Mutating a minibinder against S-adenosylmethionine decarboxylase proenzyme

The target is S-adenosylmethionine decarboxylase proenzyme from Eubacteriales.

Target sequence: MAYQLFLDLYDCNKNKIDDLELVTEIAHKAISDIGAYIVEECSHKFSPIGITYIAVISTSHFSIHTWPEYGYAAIDIFSCDKKIPDSIGEFLKNAFEAKSIKQNRFNRDIKGGA

Starting binder: SELEILESRLEELEVIQEKFRKKAEKVAEKIEEAESSSDSDEVDELLFQLAAINTVIETLSFQKEFIRALMEQA

The predicted pose of the binder on its target:
Amino acid sequence: MAYQLFLDLYDCNKNKIDDLELVTEIAHKAISDIGAYIVEECSHKFSPIGITYIAVISTSHFSIHTWPEYGYAAIDIFSCDKKIPDSIGEFLKNAFEAKSIKQNRFNRDIKGGA
Amino acid sequence: SELEILESRLEELEVIQEKFRKKAEKVAEKIEEAESSSDSDEVDELLFQLAAINTVIETLSFQKEFIRALMEQA
């Protein structure tokens, strides 16, 4: 079973979503809570503001893209073999101090036949 | 300007994506070497790693298209 979660975070703390080390730390916690480990990662801070964090993880990938000028963060989680915890959205909302979130979960049955 | 910021982000995301394409190429080379050495456990690990890297490349393409759409509306 493959699991995908798209999170939109609105009205985030603009300083927190523009803090490269904090975003990276929060991402590491979220990946650990999924039960995955990091194979490769890239933390990138744009000029003048904004962050992209990307990780290749043991279950596929995790990404965060922030837009501090809008107080917005887009988070994409794709996980094979491991269900994405129901609590992950609330964790990320609280970590970035978002006033609201939108979650879209997709489950993909990748088993064919038999 | 907003358009200049979006153009800069798009360009930087292209650089990041190319970095992952180069990682994928290096993993593909390692797969060929592991196949030549008949190390089937290493081949399986490298195939999984390659698939995960390709997923990252696809997600970056989605983000680039999102930015292009914003630029057209700006």
């Amino acid at each position: 079973m493959a699991y995908q979660l798209f999170l939109d975070l609105y009205d985030c703390n603009k300083n927190k979503i523009d803090d490269l080390e904090l975003v990276t730390e929060i991402a590491h916690k979220a990946i650990s809570d999924i039960g995955a480990y990091i194979v490769e990662e890239c933390s990138h801070k744009f000029s003048p503001i904004g962050i992209t964090y990307i990780a290749v993880i043991s279950t596929s990938h995790f990404s965060i893209h922030t837009w501090p000028e809008y107080g917005y963060a887009a988070i994409d989680i794709f996980s094979c073999d491991k269900k994405i915890p129901d609590s992950i959205g609330e964790f990320l909302k609280n970590a970035f101090e978002a006033k609201s979130i939108k979650q879209n979960r997709f489950n993909r049955d990748i088993k064919g036949g038999a | 300007s907003e358009l200049e910021i979006l153009e800069s982000r798009l360009e930087e995301l292209e650089v990041i994506q190319e970095k992952f394409r180069k990682k994928a190429e290096k993993v593909a080379e390692k797969i060929e070497e592991a196949e030549s050495s008949s190390d089937s456990d290493e081949v399986d690990e490298l195939l999984f790693q390659l698939a995960a890297i390709n997923t990252v490349i696809e997600t970056l393409s989605f983000q680039k298209e999102f930015i292009r759409a914003l630029m057209e509306q700006a």

Every structure and change in binding described here is computed, not measured.

1. Think of the binder mutations L6V and E12A as a large predicted downgrade to binding. In the starting design, helix 1 sets L6 against target W67, while E12 hydrogen-bonds to target H44 and rests on F46. Both replacements are smaller, and alanine has no hydrogen-bonding side chain. The candidate cannot be placed reliably on the target, so the start remains the current lead.

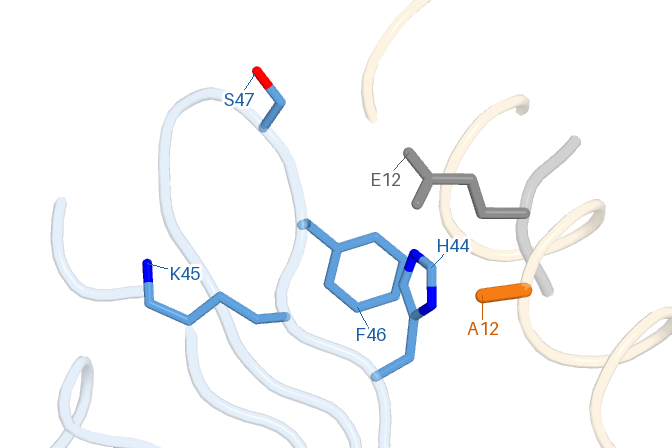
E12A beside target H44 and F46, with the old side chain gray, the new one orange and target residues blue. In every panel, a dashed line is a polar contact in that particular model; the text counts only contacts that most of the models share.

2. If E2Y and R9Y are applied, binding is expected to fall sharply. Binder E2 hydrogen-bonds to target Y70, and R9 lies against target F46 and W67 while hydrogen-bonding to the backbone of T66. Arginine offers both a long greasy stem and a polar tip, which a rigid tyrosine may struggle to imitate. No dependable binding arrangement emerges.

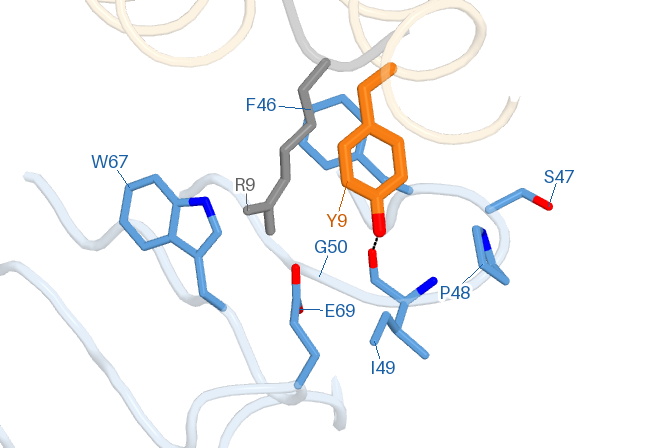
R9Y near target F46 and W67.

3. With R9Q and A52S, the predicted interface is far worse than the current lead's. Glutamine can donate hydrogen bonds but lacks arginine's reach and charge. On helix 2, serine adds a hydroxyl where A52 only grazes target V56 and S60. The binder's placement is uncertain, and either mutation could be responsible.

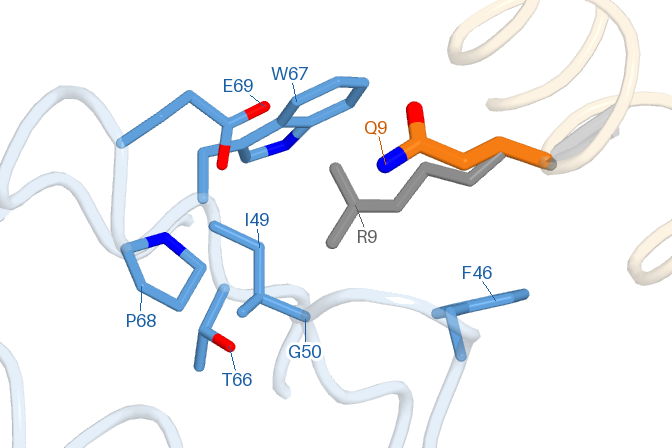
R9Q laid onto the earlier design's pose, near target F46, T66 and W67.

4. Think of E12P and F62R as a predicted upgrade. Binder P12 gives up the hydrogen bond to target H44 but nestles against both H44 and F46, although proline usually strains a helix. F62 has no lasting target contact, whereas R62 leans on target F6 and forms a salt bridge with D76, a plausible source of the gain. Binder K19 and D44 also gain salt bridges to target E40 and K111, respectively, while binder I16 leaves H44 and T59 loses its hydrogen bond to H61. This candidate becomes the current lead.

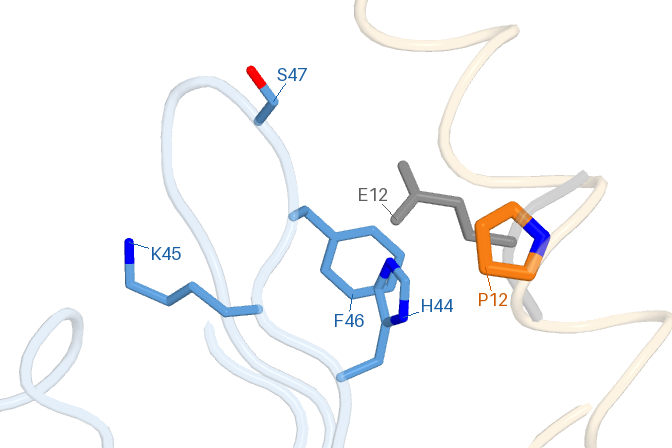
E12P beside target H44 and F46.

5. If F20Q and F66W are applied, predicted binding drops steeply. In the lead, binder F20 covers target C42 and V56, and F66 sits against target W67 and Y72. Glutamine puts a polar group at the first hydrophobic patch, and tryptophan may crowd the second. With no trustworthy model of the complex, these remain guesses.

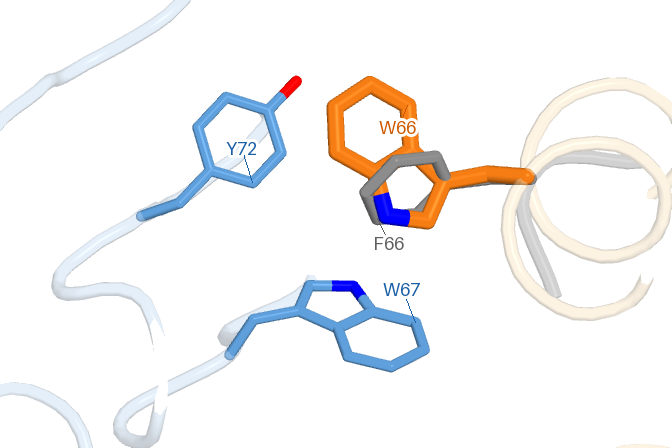
F66W laid onto the earlier design's pose, beside target W67 and Y72.

6. For F48Y and T59W, the modelled interface is much poorer than the lead's. Binder Y48 keeps target T59 and C80 as neighbors and trades I110 for K111. The binder's own T59 hydrogen-bonds to target S63, H65 and D76; tryptophan spreads across that strand surface but makes none of those bonds. Binder Q63 also loses its hydrogen bond to target W67. Added bulk seems a poor exchange for a polar network.

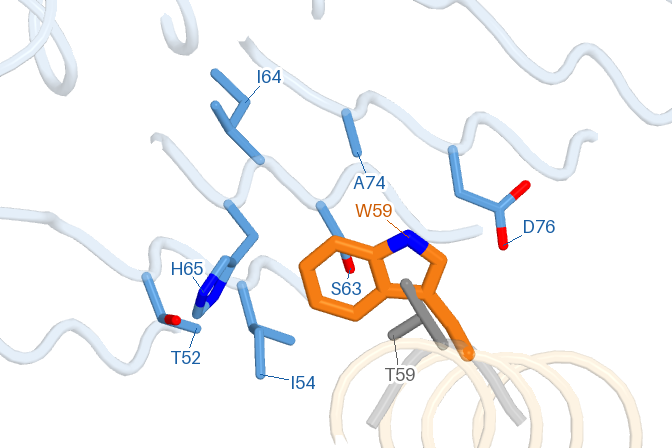
T59W among target I54, S63, H65 and D76.

7. Think of R9E and F66I as a major setback for predicted binding. Glutamate reverses the charge at binder position 9 and cannot donate arginine's hydrogen bond to the target T66 backbone. Isoleucine removes the ring that meets target W67 and Y72. Both changes affect the area around W67, and the candidate finds no convincing position on the target.

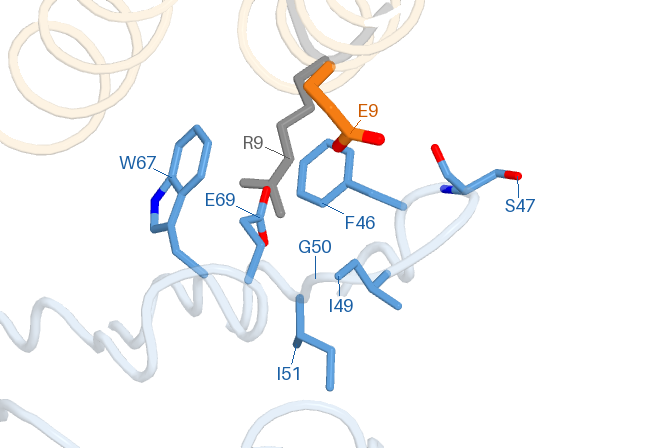
R9E laid onto the earlier design's pose, near target F46, W67 and E69.

8. If L47F and T55S are applied, binding is predicted to go up. Binder L47 only brushes target I110, while the broader F47 lies against both I110 and K111. S55 retains threonine's hydrogen bond to target H61 and its contact with F78, and now also fits against H61, perhaps because the methyl group is gone. Binder A51 and D44 lose some packing on the I110–K111 loop. Both mutations join the current lead.

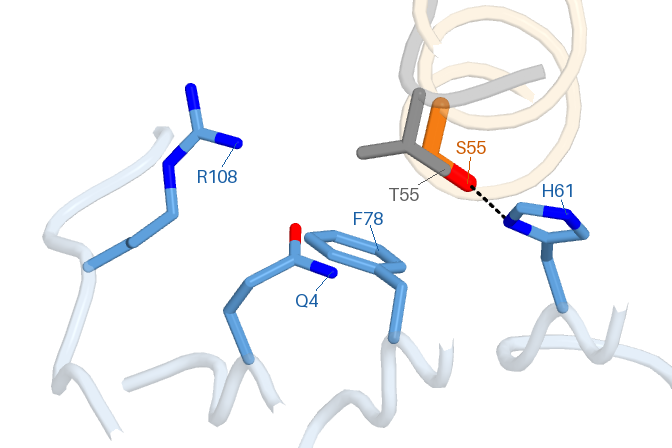
T55S beside target H61 and F78.

9. With A52V and I67V, the computed interface is better than the lead's. Binder V52 keeps alanine's contacts with target T59, S60 and F78 and extends to H61, suggesting there is room for a small branched side chain. V67 still touches target W67 despite being shorter. Binder L13 and F48 lose contact with target T52 and T59, respectively, but the pair is carried forward.

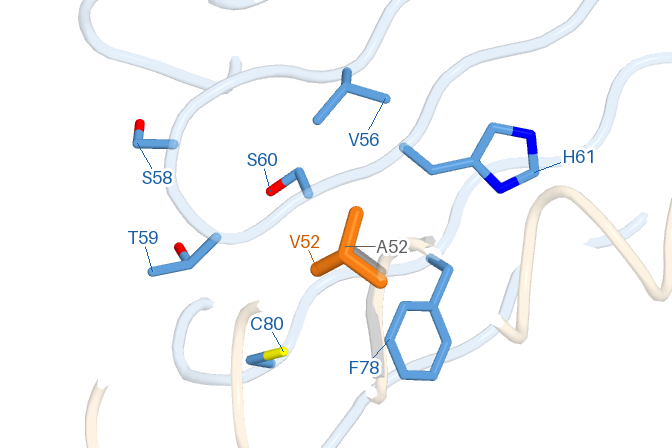
A52V among target T59, S60, H61 and F78.

10. Think of K23E and Q63M as a severe predicted downgrade. Binder K23 forms a salt bridge with target E40, so glutamate there turns attraction into likely repulsion. M63 contacts target H65, W67 and A74 but cannot keep glutamine's hydrogen bond to W67. Binder T59 also loses its bond to target S63. Each mutation offers a credible reason for the decline.

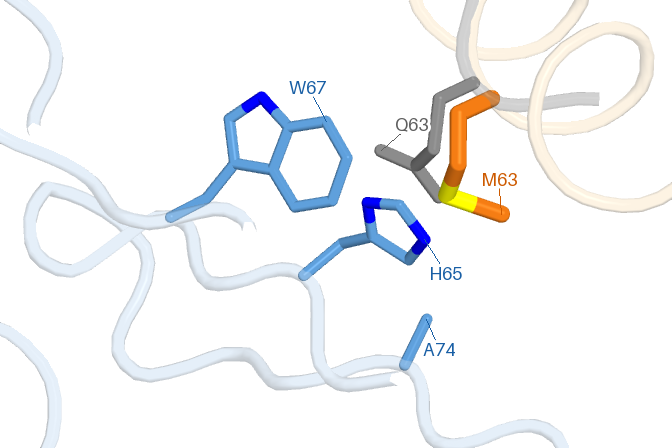
Q63M beside target H65, W67 and A74.

11. If L50G and Q63D are applied, expected binding goes down a long way. Binder position 50 has no consistent target contact before or after, but glycine can destabilize a helix. The shorter D63 hydrogen-bonds to target H65 instead of W67. Either a looser helix 2 or the changed partner could explain the result.

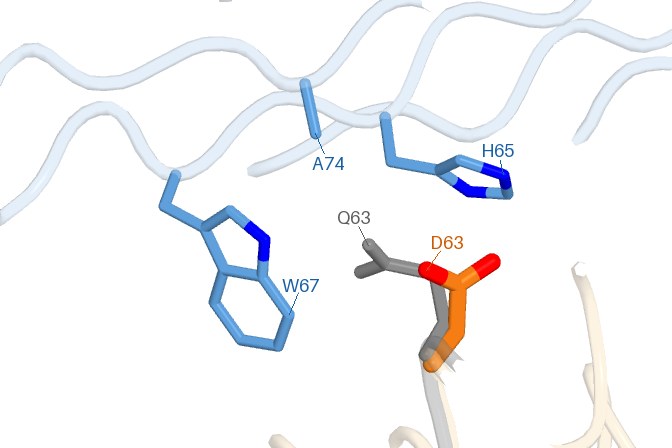
Q63D near target H65 and W67.

12. For F20M and L70R, the predicted interface is worse than the lead's. Flexible M20 fails to hold the contacts that phenylalanine makes with target C42 and V56. R70 stays against target Y70 but leaves W67, and binder K19 loses its salt bridge to target E40. Both sites give up hydrophobic packing, which probably matters.

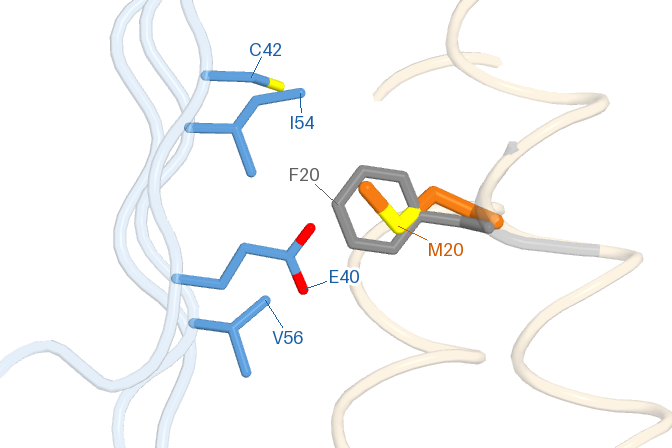
F20M near target C42 and V56.

13. Think of R9V and F66W as a heavy loss in predicted binding. In the current lead, binder R9 also forms a salt bridge with target E69, and short, nonpolar valine can supply neither that nor the backbone hydrogen bond. Tryptophan again enlarges the ring beside target W67 and Y72. As with the earlier F66W candidate, no reliable bound arrangement appears.

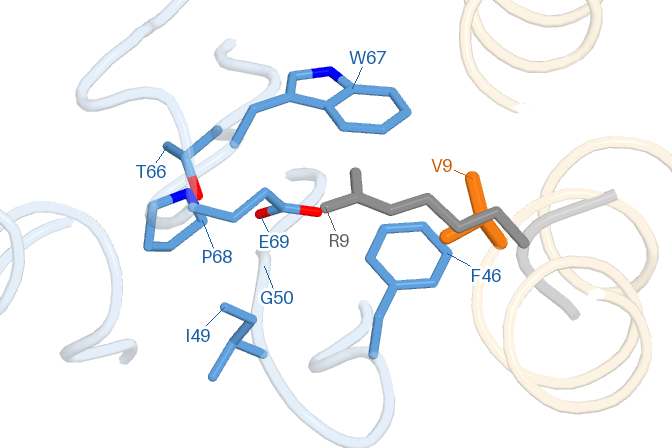
R9V laid onto the earlier design's pose, near target F46, W67 and E69.

14. If F20Y and Q63H are applied, modelled binding falls substantially. Binder Y20 preserves the contacts with target C42 and V56, though it brings a hydroxyl to a hydrophobic patch. H63 touches target H65 and W67 but hydrogen-bonds only to H65. Methionine, aspartate and histidine at position 63 all forfeit the bond to W67, which suggests that it matters, although none is tested alone.

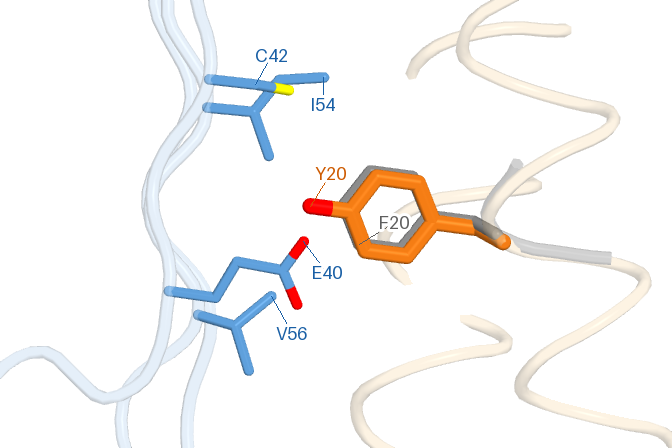
F20Y beside target C42 and V56.

15. With R9M and S55D, the predicted interface falls far below the lead's. Methionine resembles arginine's stem but lacks the tip that engages target T66 and E69. Aspartate introduces a charge where the small binder S55 fits against target H61 and F78. The model gives no credible placement, leaving the two effects unresolved.

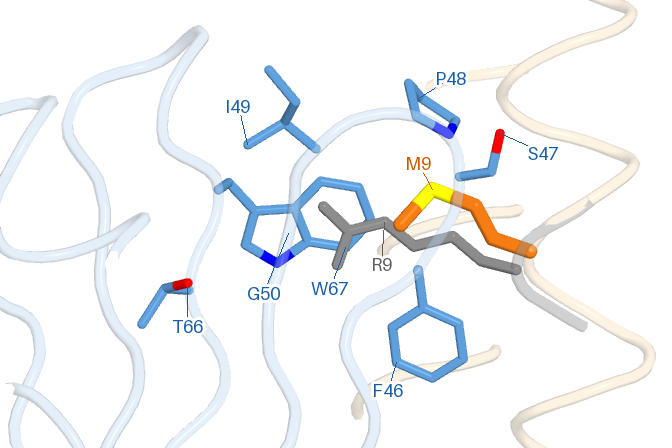
R9M near target F46, T66 and W67.

16. Think of I5V and L6I as roughly neutral for predicted binding. Binder V5 still rests on target P48, while I6 only skims target W67 and Y70, and binder F20 loses contact with target V56. This end of helix 1 appears to tolerate these conservative hydrophobic swaps. The current lead stays.

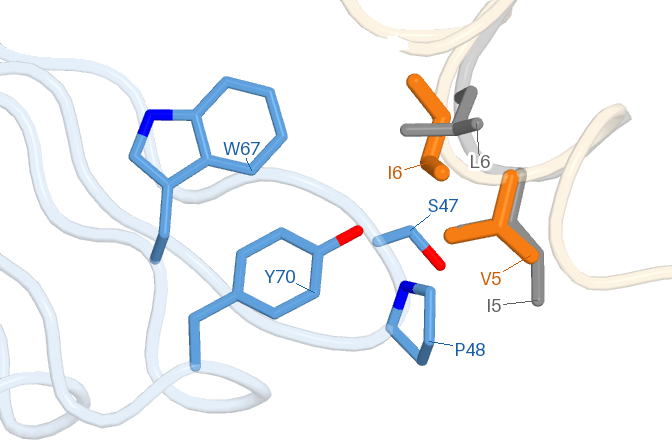
I5V and L6I near target P48, W67 and Y70.

The best design is candidate 9, which carries E12P, L47F, A52V, T55S, F62R and I67V. It is predicted to bind far better than the start, with a confidently modelled interface.

Final binder: SELEILESRLEPLEVIQEKFRKKAEKVAEKIEEAESSSDSDEVDELFFQLAVINSVIETLSRQKEFVRALMEQA

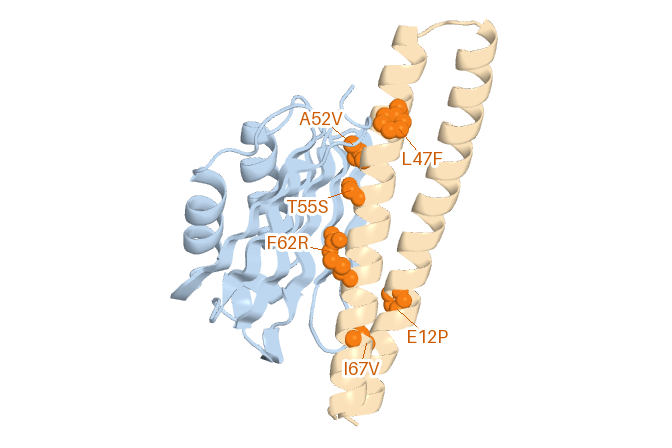
The final complex, with the target pale blue, the binder pale orange and side chains that differ from the start as orange spheres.

Since mutations come in pairs, what this target wants at each position is an inference. On binder helix 1, the predictions favor arginine at 9, spanning target F46, W67, T66 and E69, and phenylalanine at 20 on target C42 and V56. They also favor lysines at 19 and 23 facing target E40, and accept proline at 12.

On helix 2, they favor phenylalanines at 47 and 48 against the target's I110–K111 loop, with compact valine at 52 and serine at 55 beside target H61 and F78. Threonine at 59, arginine at 62 and glutamine at 63 supply polar partners for target S63, H65, D76 and W67. Phenylalanine at 66 and aliphatic residues at 67 and 70 surround target W67.

The predictions argue against replacing binder R9, F20, Q63 or F66, placing bulk at 59, putting acidic residues at 23 or 55, or introducing glycine at 50.